Side-chain swaps in a nanobody designed against PdhR

The starting design was a nanobody modelled against the transcriptional regulator PdhR from a Rhodospirillaceae bacterium. Its CDR3 loop lay across a helical face of the target, CDR2 reached two neighbouring target loops, and CDR1 added a hydrophobic contact.

Target sequence: MTETAESKQSAVDPFRQVERATISDTIVAQIRELVTNGTLKPGDRLPSERDLCKRFAVGRTSVREALKPLITMGLLEGRIGSGTYVAAETGQFRKPLEWGLLGDLSGQDDLVEARHMLETNAAYWAALRAEPDNLTAIETTVQGMAESLRQPEHFQEFDANFHFEIARATQNKILFRLINVIRGQIQTWIGERLTLSSDRTEALAEISLNQHREVLAAIISGDGDAARDAMDRHIQTATRDLRGIAK

Starting nanobody: EVQLVESGGRLVRTGGSLRLSCAASGFTDGIALSGWFRQAPGKEREVVAAINIGNGRTWHADSVKGRFTISRDNAKNTVYLQMNSLKPEDTAVYYCAAIVLDSATYKLYYYWGQGTQVTVSS

All structures and binding effects here were computed, and only experiments could confirm them. Numbering runs sequentially along each chain, without an antibody scheme. Every swap was in the nanobody, and residues numbered 127 or higher belong to PdhR.

The first variant changed leucine 33 to tryptophan in CDR1, where the leucine rested against target Leu135. For this variant, we would expect stronger binding than the starting design's, and the swap was kept. Tryptophan still met Leu135, while binder Arg57 gained a hydrogen bond to the backbone of target Ala130. The larger ring probably covered the hydrophobic surface more fully.

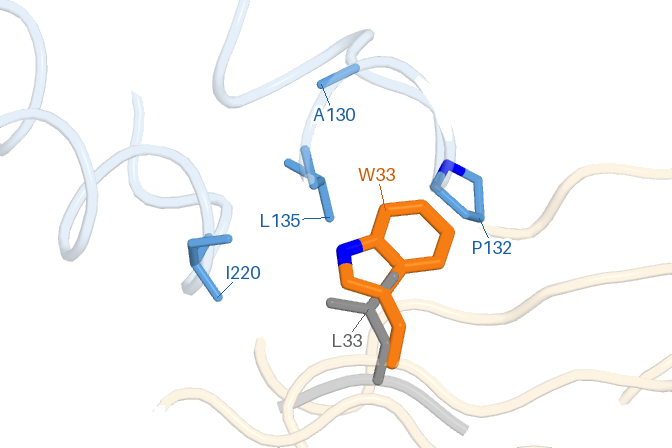
Leucine 33 to tryptophan near target Leu135 and Ile220, with the old side chain gray, the new one orange and target residues blue. Throughout, dashed lines are the polar contacts of just the one model drawn; the text counts only contacts that most of the models share.

Next came tryptophan 33 to valine, arginine 57 to threonine, threonine 105 to glutamine and tyrosine 106 to threonine. Trp33 had touched target Leu135, and Arg57 had lain along Leu128 and Arg129, hydrogen-bonding to the target backbone. In CDR3, the backbones of Thr105 and Tyr106 had bonded to Gln143, with the tyrosine against Arg213. The prediction classed this variant as strongly affinity-reducing. No reliable pose emerged, though shrinking three large side chains plausibly removed too much contact surface.

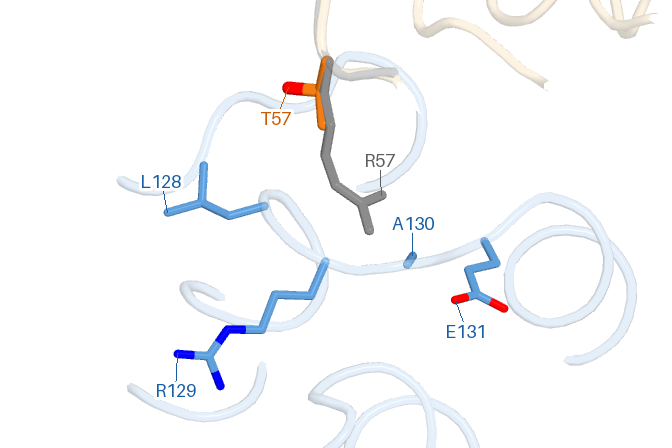
Arginine 57 to threonine, overlaid on the earlier pose, near target Leu128 through Glu131.

Another variant combined asparagine 55 to serine, arginine 57 to glutamate, threonine 105 to isoleucine and lysine 107 to serine. Besides the Arg57 and Thr105 contacts just described, Asn55 had bonded to the backbone of target Gly222, and Lys107 had leaned on Gln143. With these swaps present, the binder's hold was predicted to loosen greatly. The complex could not be placed confidently. One possible cause was glutamate, which cannot donate arginine's hydrogen bonds and might repel target Glu131.

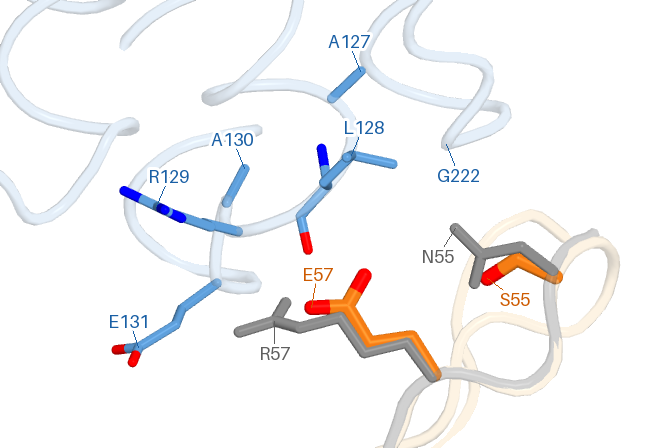
Arginine 57 to glutamate and asparagine 55 to serine, overlaid on the earlier pose, near target Leu128, Glu131 and Gly222.

Tyrosine 106 to valine, made alone, replaced the ring beside target Arg213. We would expect weaker binding than with the best design so far. Valine touched Arg213 and Ala217, but the backbone bonds from binder positions 105 and 106 to Gln143 disappeared, as did one from Leu108 to Glu139. Valine branches close to the backbone and may have shifted this stretch of CDR3.

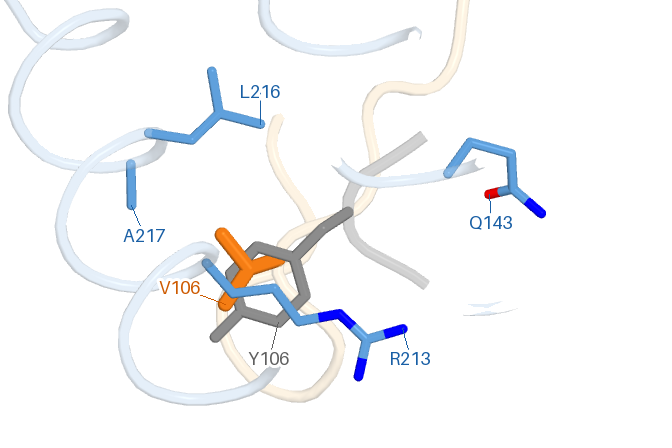
Tyrosine 106 to valine near target Gln143, Arg213 and Ala217.

Asparagine 55 to tyrosine altered the CDR2 residue bonded to target Gly222. It was classed as affinity-enhancing in the prediction and carried forward. Tyrosine lay along Ser221, Gly222 and Asp223 and hydrogen-bonded to the aspartate, while binder Asn52 gained a bond to the Ser221 backbone. Greater reach across this target loop probably helped.

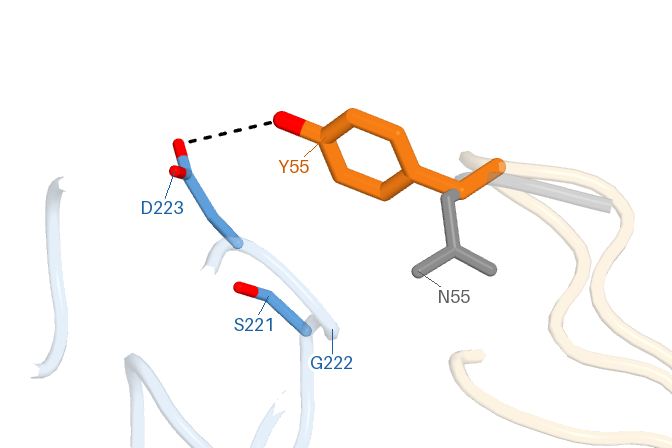
Asparagine 55 to tyrosine near target Ser221 through Asp223, with the old binder overlaid on the new pose.

The following variant joined alanine 50 to phenylalanine, tyrosine 55 to lysine, tryptophan 59 to methionine and lysine 107 to arginine. Ala50 had only grazed target Pro132, Tyr55 had covered the Gly222 loop, Trp59 had met Glu131 and Pro132, and Lys107 had touched Gln143. Provided all four were present, the hold was predicted to tighten, making this the best design so far. Phe50 now pressed against Pro132, and binder Leu108 also reached Leu135. Lys55 retained Gly222 and Asp223 without the hydrogen bond, and Met59 and Arg107 kept their predecessors' partners. Filling the space beside the proline is a plausible explanation, but no variant isolated it.

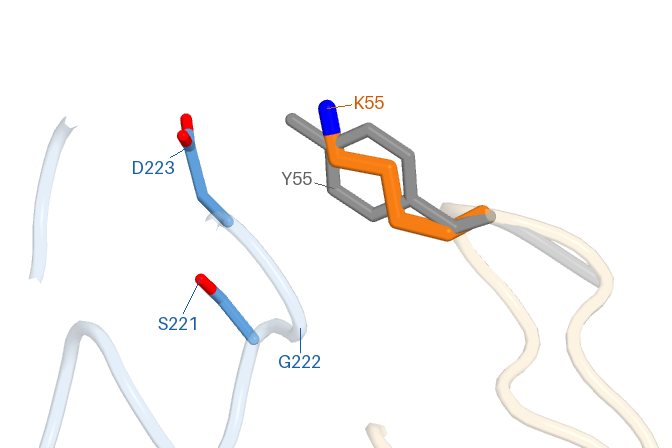
Tyrosine 55 to lysine near target Ser221, Gly222 and Asp223.

Lysine 55 to serine then shortened the side chain lying on target Gly222 and Asp223. Binding would be expected to fall below that of the best design so far. Serine made no lasting target contact, presumably because it could not reach the loop.

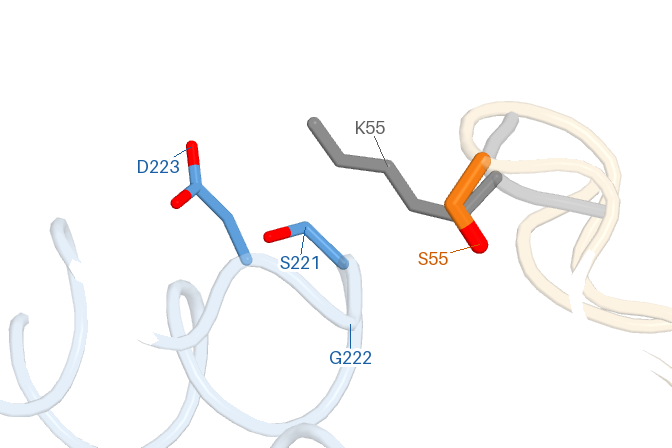
Lysine 55 to serine near target Gly222 and Asp223.

Asparagine 52 to histidine, arginine 57 to lysine, tyrosine 106 to glutamine and leucine 108 to glutamate came together. Asn52 had bonded to the target backbone at Ile220 and Ser221, and Arg57 at Leu128 and Ala130. Tyr106 had met Gln143 and Arg213, while Leu108 had nestled among Leu135, Glu139 and Ile220. The computed classification was strongly affinity-reducing, with no dependable pose. Putting a negative charge beside Glu139 and two hydrophobic residues looked costly, although any of the swaps could have contributed.

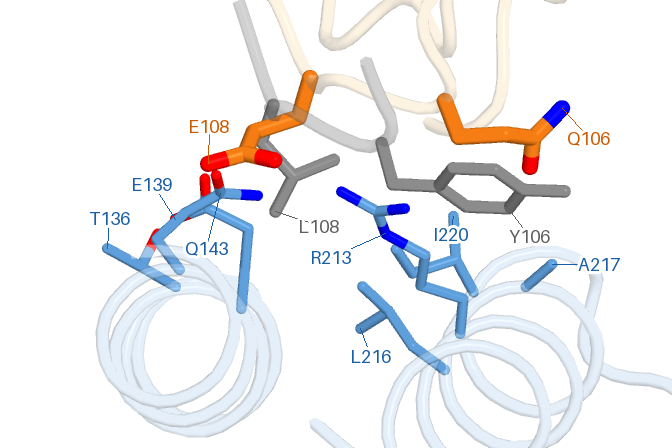
Leucine 108 to glutamate and tyrosine 106 to glutamine, overlaid on the earlier pose, near target Glu139, Gln143, Arg213 and Ile220.

The next set was lysine 55 to asparagine, methionine 59 to tryptophan, tyrosine 106 to leucine and leucine 108 to isoleucine. The old residues had touched, respectively, the target's Gly222 loop, Glu131 and Pro132, Gln143 and Arg213, and the Leu135 patch. With this set in place, the modelled hold loosened. Asn55 only brushed its loop, Leu106 lacked the Gln143 bond, and Ile108 missed Leu135, although Trp59 kept both partners. Binder Leu101 lost Ile220, and Arg107 left Gln143 and approached the like-charged Arg213. Several small losses probably added up.

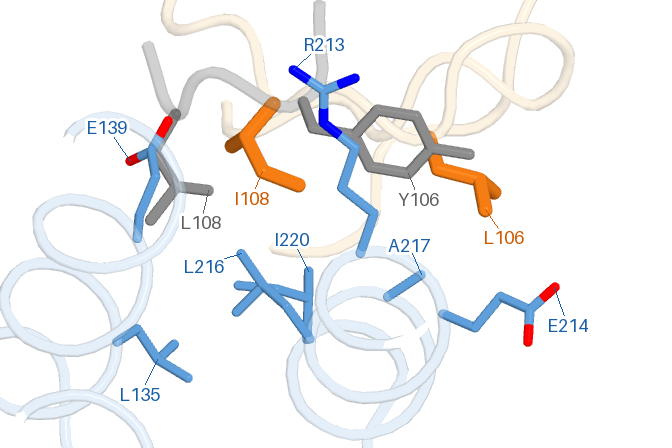
Leucine 108 to isoleucine and tyrosine 106 to leucine near target Leu135, Glu139, Arg213 and Ile220.

Lysine 55 to tyrosine revisited the contact with target Gly222 and Asp223. We would expect binding on par with the best design so far, so lysine stayed. Tyrosine regained its Asp223 bond, but binder Asn52 lost its bond to Ile220, and Arg57 lost Arg129 and Ala130. The gain and losses may have cancelled.

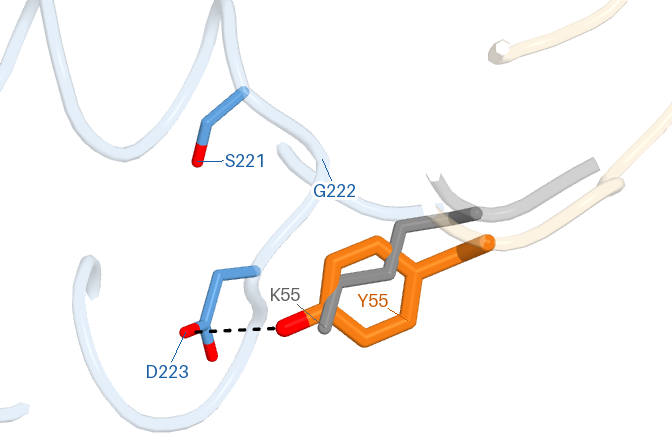
Lysine 55 to tyrosine near target Gly222 and Asp223.

Serine 103 to arginine changed a CDR3 residue with no consistent target contact. It was classed as affinity-neutral in the prediction and was not kept. Arginine merely skimmed target Ala217, suggesting a position at the edge of the interface.

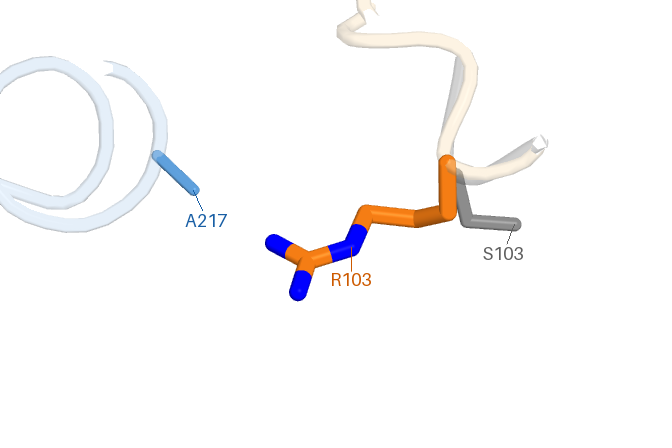
Serine 103 to arginine near target Ala217.

Methionine 59 to arginine put a positive charge where methionine had rested on target Glu131 and Pro132. With arginine present, the hold was predicted to stay about the same, and methionine remained. Arg59 formed a salt bridge with Glu131 and engaged Arg129, but binder Arg57 lost its bonds to the target backbone and its own Arg129 contact. The two arginines seemed to compete for one site.

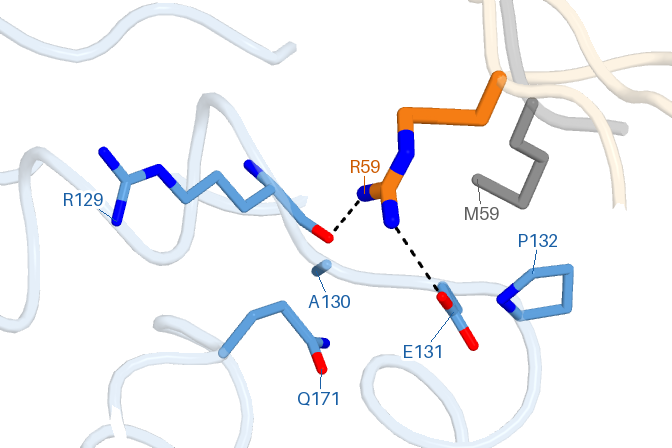
Methionine 59 to arginine near target Arg129, Glu131 and Pro132.

Another combination was asparagine 52 to serine, leucine 101 to valine, tyrosine 106 to histidine and tyrosine 110 to leucine. Asn52 and Tyr106 had held the contacts described earlier, Leu101 had covered target Ala217 and Ile220, and Tyr110 had hydrogen-bonded to Thr136 and the Pro132 backbone. We would expect far weaker binding than with the best design so far. The pose was too uncertain to interpret, but leucine lacks tyrosine's hydroxyl, and the other, smaller side chains may have fallen short of their partners.

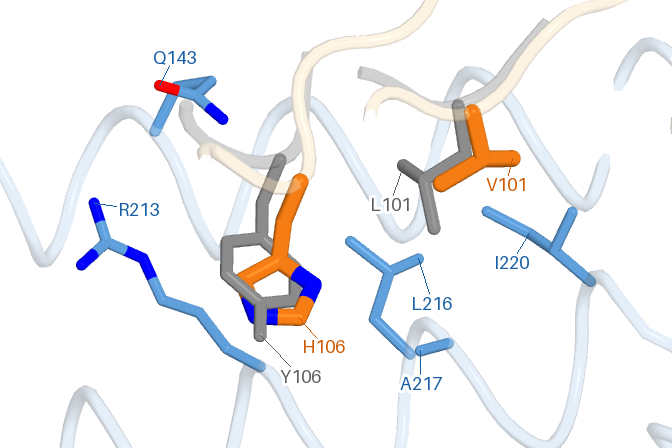
Tyrosine 106 to histidine and leucine 101 to valine, overlaid on the earlier pose, near target Gln143, Arg213, Ala217 and Ile220.

Methionine 59 to leucine again changed the residue on target Glu131 and Pro132. Its predicted class was affinity-neutral, so methionine stayed. Leucine touched only Glu131, suggesting that this position's contact with the proline was dispensable.

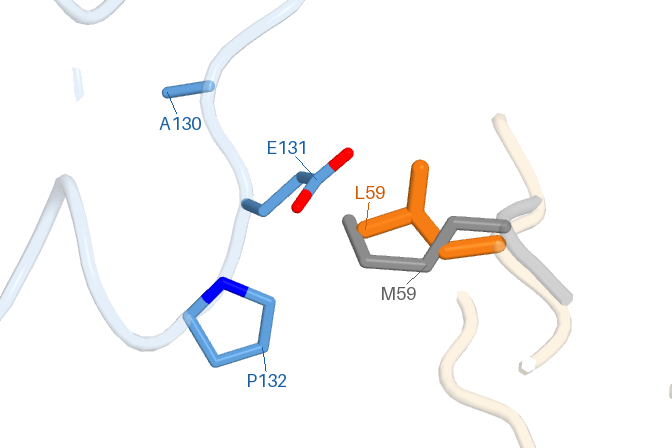
Methionine 59 to leucine near target Glu131 and Pro132.

Leucine 101 to isoleucine moved a branch in the side chain covering target Ala217 and Ile220. With isoleucine there, the hold was predicted to loosen. It kept Ile220 but lost Ala217, although binder Tyr106 picked up that alanine and Thr105 gained a backbone bond to Gln143. Shape apparently mattered here beyond hydrophobicity alone.

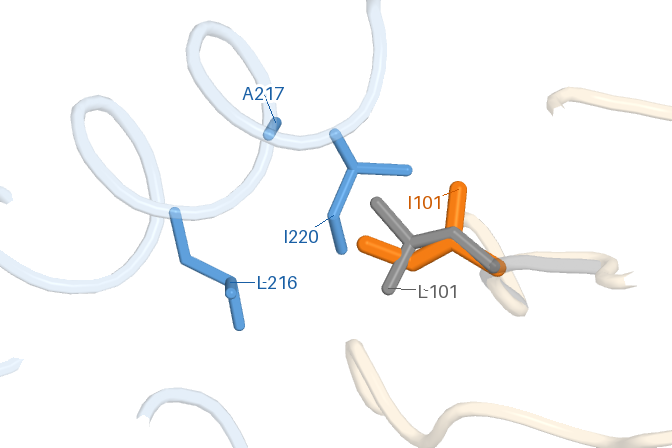
Leucine 101 to isoleucine near target Ala217 and Ile220.

Alanine 32 to methionine was combined with lysine 55 to asparagine, methionine 59 to histidine and tyrosine 110 to isoleucine. Ala32 had grazed target Ile220, Lys55 had covered Gly222 and Asp223, Met59 had met Glu131 and Pro132, and Tyr110 had bonded to Pro132 and Thr136. We would expect much weaker binding than with the best design so far. Met32 settled against Ile220 and Ser221, Asn55 bonded to Gly222, and His59 took over Arg57's contacts with Arg129 and Ala130. However, Ile110 had no stable partner, and Asn52 lost its Ile220 bond. Losing Tyr110 may have mattered, but that swap was never tested alone.

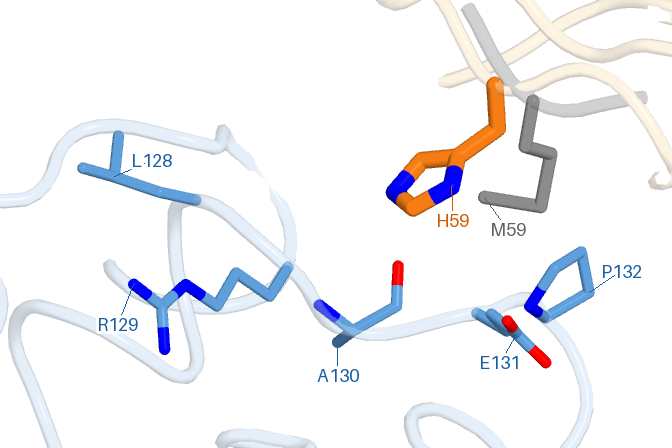
Methionine 59 to histidine near target Arg129 through Pro132.

The best design overall was the sixth variant, which differed from the start by Trp33, Phe50, Lys55, Met59 and Arg107. It was predicted to bind far better than the starting design, with moderate confidence in the modelled interface.

Final nanobody: EVQLVESGGRLVRTGGSLRLSCAASGFTDGIAWSGWFRQAPGKEREVVAFINIGKGRTMHADSVKGRFTISRDNAKNTVYLQMNSLKPEDTAVYYCAAIVLDSATYRLYYYWGQGTQVTVSS

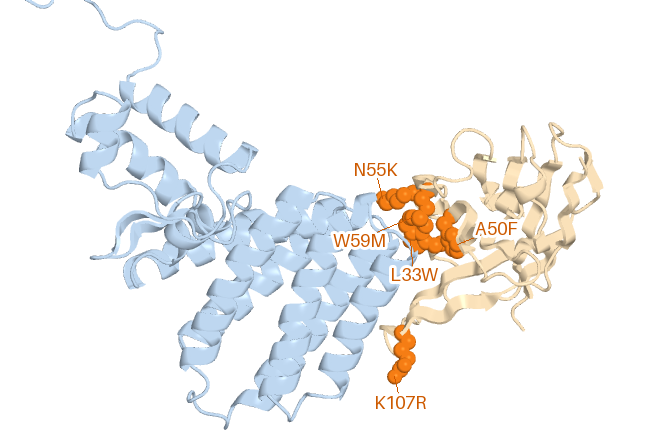
The final complex, with PdhR pale blue, the nanobody pale orange and side chains that differ from the start as orange spheres.

On PdhR's helices, the predictions favored well-fitted hydrophobic side chains: binder Trp33 and Leu108 against Leu135, Leu101 against Ala217 and Ile220, and possibly Phe50 against Pro132. Around these, they favored keeping Tyr106 beside Arg213 and the hydrogen bonds of Asn52, Arg57 and Tyr110, although those last three were changed only in combinations. Binder position 55 did best with a long side chain, lysine or tyrosine, that reached the target's Gly222 loop, while positions 59 and 103 tolerated the single swaps tried. The predictions disfavored serine at 55, branching next to the backbone at 101 or 106, and replacing several of the hydrogen-bonding residues at once.